User: The target is a DUF493 domain-containing protein from Bdellovibrionales, and the binder is a nanobody. Which site is involved?

Target: MRGSMLKDEELATLKKLLETQYQWPCRYLFKFIVPHNQVPKVKALFPGEDIQLKASRNGNYVGLTVNIHLESADVVIAIYQKASQIKGLISL

Starting nanobody: QVQLVESGGGLVQAGGSLRLSCAASGITYVLDLMAWYRQDPGKQRALVARILINGLTAYDDSVKGRFTISRDNAKNTVHLQMNSLKPEDTAVYYCNAYDDEEVAIYWGQGTQVTVSS

In silico complex, binder last:
Amino acid sequence: MRGSMLKDEELATLKKLLETQYQWPCRYLFKFIVPHNQVPKVKALFPGEDIQLKASRNGNYVGLTVNIHLESADVVIAIYQKASQIKGLISL
Amino acid sequence: QVQLVESGGGLVQAGGSLRLSCAASGITYVLDLMAWYRQDPGKQRALVARILINGLTAYDDSVKGRFTISRDNAKNTVHLQMNSLKPEDTAVYYCNAYDDEEVAIYWGQGTQVTVSS
Repeated sequence: MRGSMLKDEELATLKKLLETQYQWPCRYLFKFIVPHNQVPKVKALFPGEDIQLKASRNGNYVGLTVNIHLESADVVIAIYQKASQIKGLISL
Repeated sequence: QVQLVESGGGLVQAGGSLRLSCAASGITYVLDLMAWYRQDPGKQRALVARILINGLTAYDDSVKGRFTISRDNAKNTVHLQMNSLKPEDTAVYYCNAYDDEEVAIYWGQGTQVTVSS
């Protein structure tokens, strides 16, 4: 099963939303679901940050929640772009 | 216990329209992501469109401008309005949802869409 990936057009739409409805810098909430073997790749996107992990009932998937202070919408978009390369990752 | 039930599939002539619907039951909170996938014989399921709880959408390039995904968060229902249908759109369409609370992925049973020339 392939995960959902954000494409460039969708990221441009999200950037406009982030710039118009948020005041930067601010805290931003990322939520991801990944296959359990991809957790280290997601952690690498957020060095030094607390990441809340919750495993699925059978342990095949892990939900990750990161609440992080960011300087701009551009940083949010850059993180989503990097996350999109992780196999099986779903951005919520 | 969570069940996704699709409806709205069927046979339609090229150029026609269909509206797929999917309702989630067995859940008291709003699902984080709802989506439609399609499956061609012998292939893996492919994303057609998805919509997040905040209304943000994404579409496969082949359906942009023709299909519109929407959701009703109060009812945990997702719709796919399929316009200007082509024979290439013929496939089984599956409803899909992601549940952050349970860290779970749900699938419907699928609904056949057949577009005749």

Advisor: The site spans the target's N-terminal loop, a helix bearing E9, E10, T13 and L14, several strands, and the tail from I90 to L92. Numbering is sequential along each chain, with no antibody scheme. All structures and outcomes here are predictions, and real binding may differ.

User: What does L52R in the nanobody's CDR2 do?

Advisor: L52 has no assignable contacts, since the starting design lacks a reliable pose. The mutant scores far above the start and becomes the incumbent, the design that further mutations build on. R52 forms a salt bridge with target E10 and a hydrogen bond to the S91 backbone, probably anchoring CDR2 to both helix and tail.

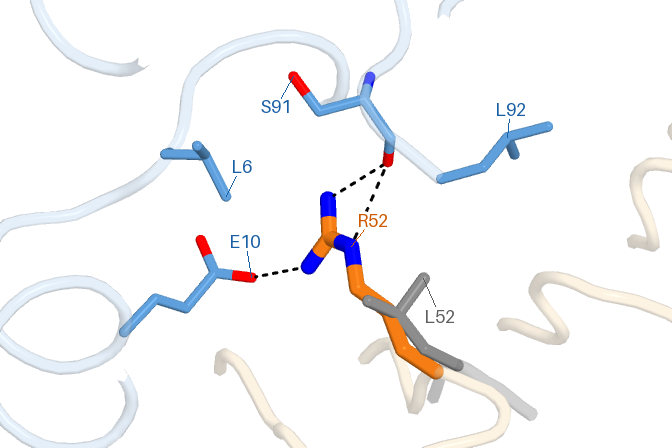
L52R near target E10 and S91, with the old side chain gray, the new one orange and target residues blue. Dashes in these pictures mark polar contacts in a single prediction; the text follows the consensus of the predictions, so the two can differ.

User: What about L56S, also in CDR2?

Advisor: L56 rests against target E10, T13 and L14. Serine scores below the incumbent, so leucine stays. S56 makes no lasting contact, and is likely too small and polar to cover this helical patch.

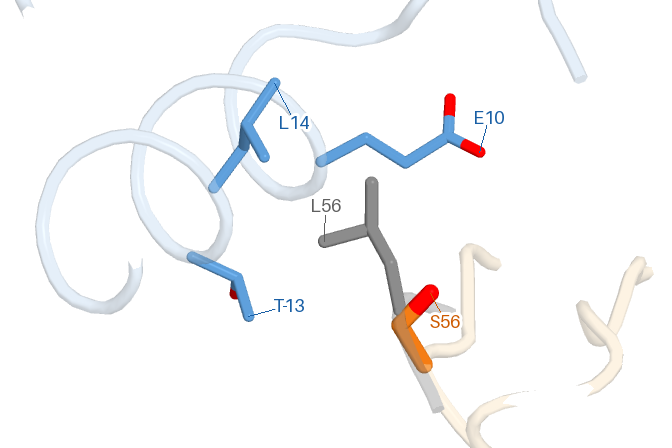
L56S beside target E10, T13 and L14.

User: And R52Q, A58H, Y59D and Y98M together?

Advisor: R52 links target E10 and S91, A58 contacts E10, Y59 grazes K7 and E9, and CDR3's Y98 meets I33 and I90. This design scores far below the incumbent and has no dependable pose. Losing the salt bridge may contribute, though no mutation is isolated.

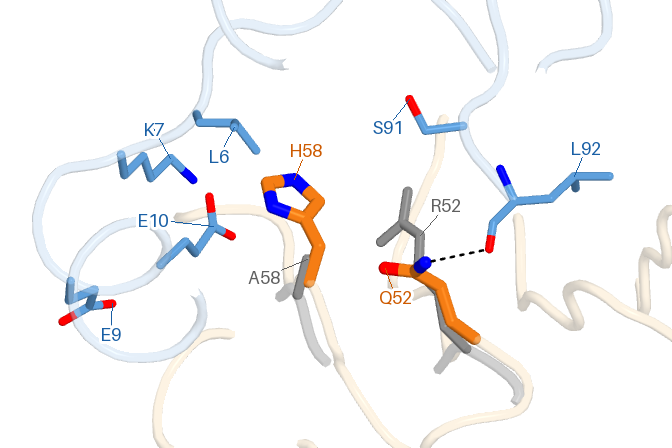
R52Q and A58H near target E10 and S91.

User: How does V103Q in CDR3 fare?

Advisor: V103 nestles among target K54, A55, S56, Y61, V62 and G63. With glutamine, the design scores far below the incumbent and cannot be placed reliably. A longer, polar side chain probably fits this niche poorly.

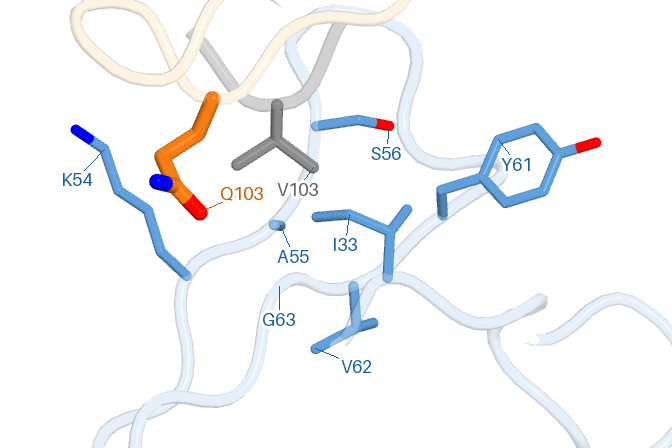
V103Q among target K54, A55, Y61 and G63.

User: What happens with D32Y, A58R, D100E and I105G?

Advisor: CDR1's D32 touches target L92, and A58 touches E10. In CDR3, D100 pairs with target K31 and contacts L92, while I105 meets Y61. The combination scores far below the incumbent. No trustworthy pose emerges, leaving the cause unresolved.

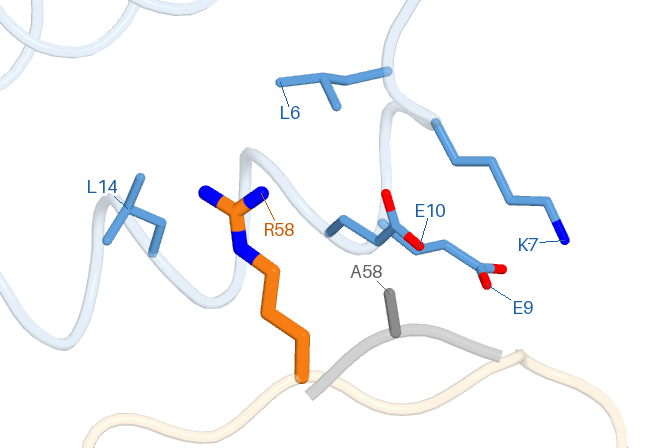
A58R near target K7, E9 and E10.

User: And A58G alone?

Advisor: Alanine's methyl group lies against target E10. The design scores about level with the incumbent, which keeps A58. Glycine only brushes E10, while binder R52 gains contact with target L6, so the methyl appears dispensable.

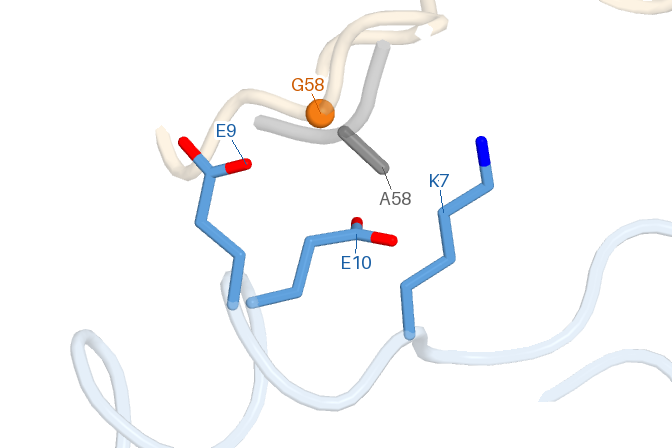
A58G beside target K7, E9 and E10.

User: What does Y98L change?

Advisor: The tyrosine lies against target I33 and I90. Leucine scores below the incumbent. It keeps I90 but trades I33 for L92; meanwhile, binder L33 loses target L92 and binder V103 gains target I33. Tyrosine's larger ring may span strand and tail better.

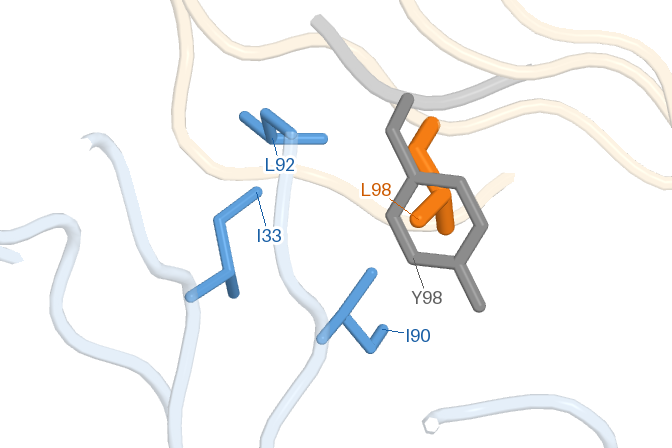
Y98L with target I33, I90 and L92.

User: How about L56I?

Advisor: L56 covers target E10, T13 and L14. Isoleucine scores above the incumbent and is carried forward. It touches the same residues, while binder A58 adds contacts with target K7 and E9. Branching nearer the backbone may subtly reseat CDR2 while preserving hydrophobic cover.

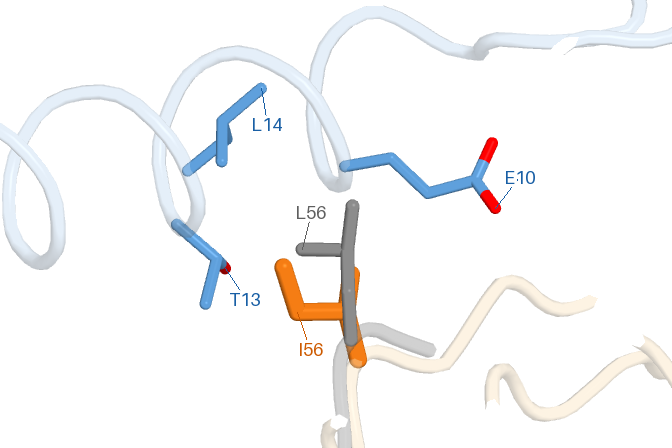
L56I against target E10, T13 and L14.

User: What comes of R50S, I56P, Y98K and I105M?

Advisor: CDR2's R50 forms a salt bridge with target E10 and a hydrogen bond to the M5 backbone. I56 covers the helix, Y98 meets target I33 and I90, and I105 meets Y61. The result scores far below the incumbent, without a credible pose. Lost charge pairing, proline's backbone constraint or lysine beside hydrophobic residues could each matter.

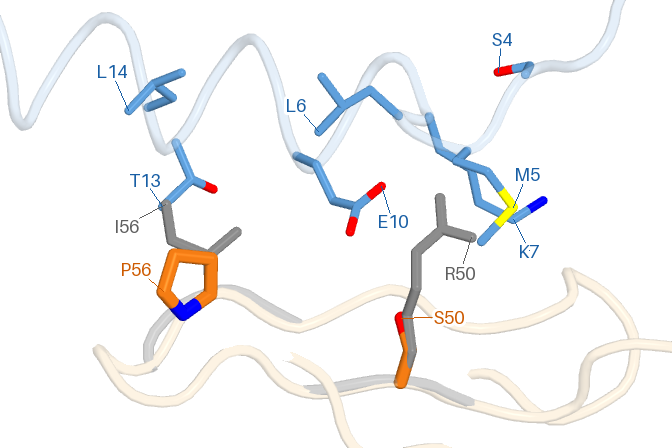
R50S and I56P, laid onto the earlier design's pose, near target M5, E10 and L14.

User: And L33F in CDR1?

Advisor: Binder L33 leans on target L92. Phenylalanine scores far below the incumbent and leaves the pose uncertain. Its rigid ring may not fit beside the tail in these surroundings.

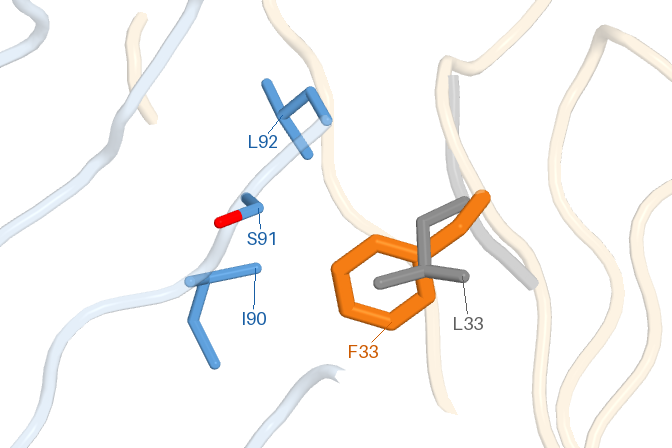
L33F, laid onto the earlier design's pose, beside target I90, S91 and L92.

User: What does Y98H do?

Advisor: Y98 still spans target I33 and I90. This design scores below the incumbent. Histidine retains only I90, suggesting that, like leucine, it lacks tyrosine's reach.

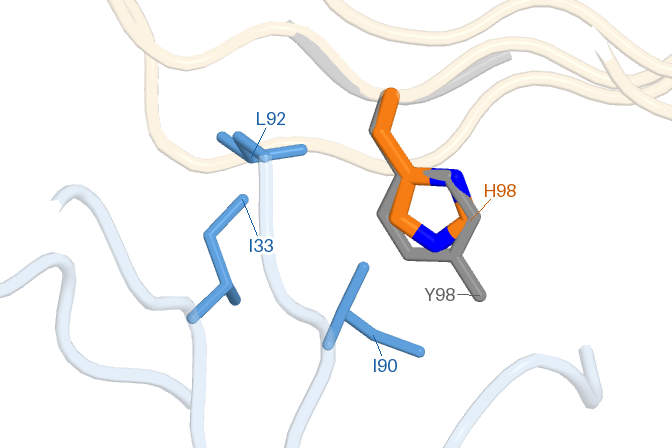
Y98H near target I33, I90 and L92.

User: How do I56L, Y59H, D100M and I105V fare together?

Advisor: I56 touches target E10, T13 and L14, and Y59 has a backbone hydrogen bond with E9. D100 pairs with target K31 and touches L92, while I105 meets Y61. The design scores above the incumbent, and all four mutations carry forward.

M100 reaches across target K31, I33, G63, L64 and L92, while binder D32 takes over the K31 salt bridge and R52 gains target L6. H59 keeps the backbone bond, L56 loses E10, A58 loses E9, and V105 has no consistent partner. Flexible, nonpolar methionine plausibly helps by covering the strands, but its effect is not isolated.

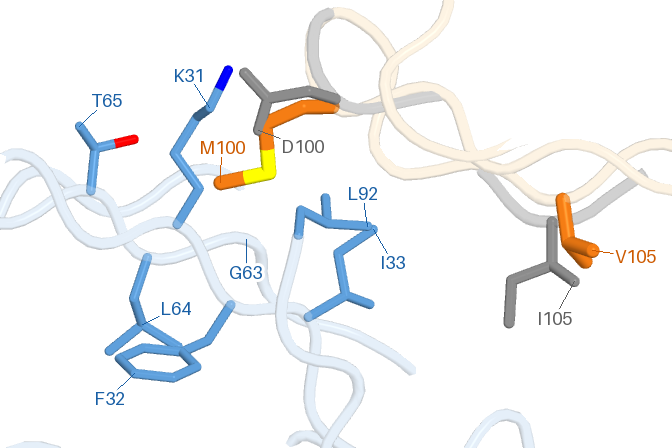
D100M and I105V with target K31, I33, G63, L64 and L92.

User: What about D32F, R52L, L56M and E101L?

Advisor: D32 engages target K31 and L92, R52 holds L6, E10 and S91, and L56 covers T13 and L14. CDR3's E101 has a backbone hydrogen bond with target K54. Together the mutations score far below the incumbent. The pose is unresolved, perhaps because nonpolar replacements cannot sustain the salt bridges.

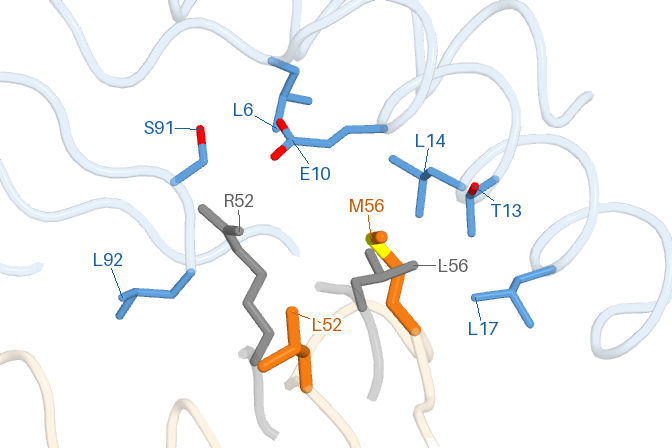
R52L and L56M near target E10, T13, L14 and S91.

User: And D32H, L33W, R52S and Y98V?

Advisor: D32 pairs with target K31 and shares L92 with binder L33. R52 links helix and tail, and Y98 now touches just target I90. This set scores far below the incumbent.

W33 contacts target L6, S91 and L92 and hydrogen-bonds to the S91 backbone, so a large ring can fit in this context. V98 keeps I90. However, H32 only skims K31, S52 disengages, and M100 loses G63 and L64. The lost salt bridges likely outweigh tryptophan's gains.

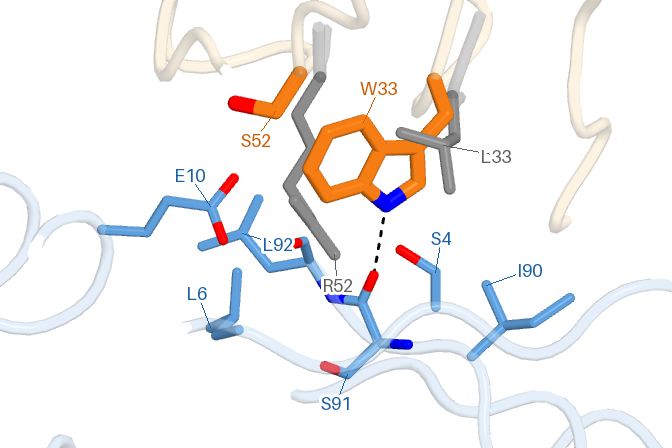
L33W and R52S near target L6, E10, S91 and L92.

User: What follows from R52L, T57A, M100D and E101K?

Advisor: R52 holds target L6, E10 and S91, while CDR2's T57 grazes E9 and E10. M100 covers the strands and L92, and E101 bonds with K54. The mutant scores far below the incumbent, with no reliable placement. Removing both the arginine and methionine's nonpolar cover may explain this.

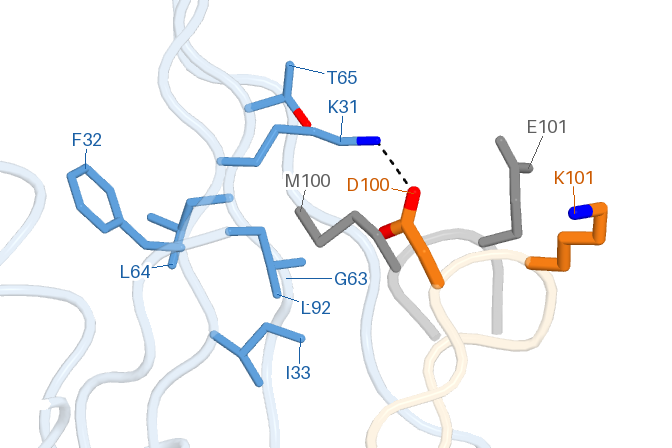
M100D and E101K with target K31, I33 and L92.

User: How about D32Y, R52D, A58S and Y98R?

Advisor: D32 and R52 pair with target K31 and E10 respectively, A58 touches K7 and E10, and Y98 meets I90. This design scores far below the incumbent and lacks a convincing pose. D52 could repel target E10, though the other mutations may contribute.

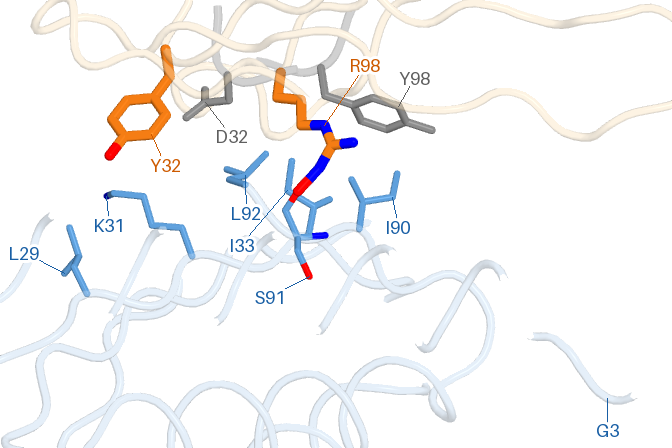
Y98R and D32Y near target K31, I33, I90 and L92.

User: Which design is best overall?

Advisor: The one carrying L52R, Y59H, D100M and I105V, with position 56 back to leucine. It scores far above the start, and its predicted interface is moderately confident.

Final nanobody: QVQLVESGGGLVQAGGSLRLSCAASGITYVLDLMAWYRQDPGKQRALVARIRINGLTAHDDSVKGRFTISRDNAKNTVHLQMNSLKPEDTAVYYCNAYDMEEVAVYWGQGTQVTVSS

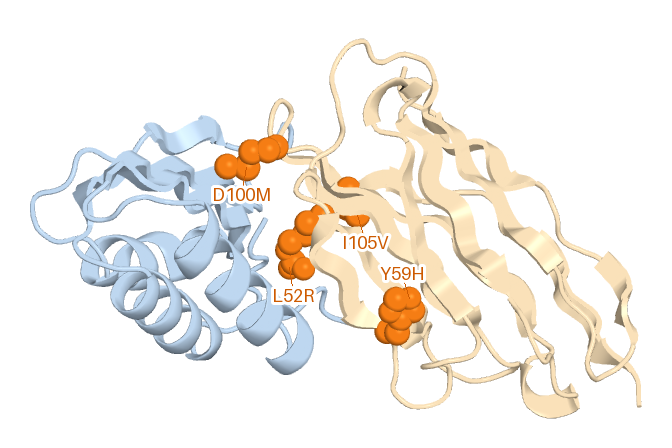
The final complex, with the target pale blue, the binder pale orange and side chains that differ from the start as orange spheres.

User: What does this target want from a binder?

Advisor: The predictions favor complementary charges: binder R50 and R52 at target E10, D32 at K31, and framework K64 at E9. Of these, only R52 has support from a single mutation.

They also favor well-fitted nonpolar contacts: compact valine at 103 against the strands, leucine at 33 and tyrosine at 98 against the tail, and leucine or isoleucine at 56 on the helix. Methionine at 100 looks useful, though only as part of a combination, and position 58 tolerates alanine or glycine.

They argue against polar replacements at 56 or 103, smaller side chains at 98, phenylalanine at 33, and combinations that remove the arginines facing target E10.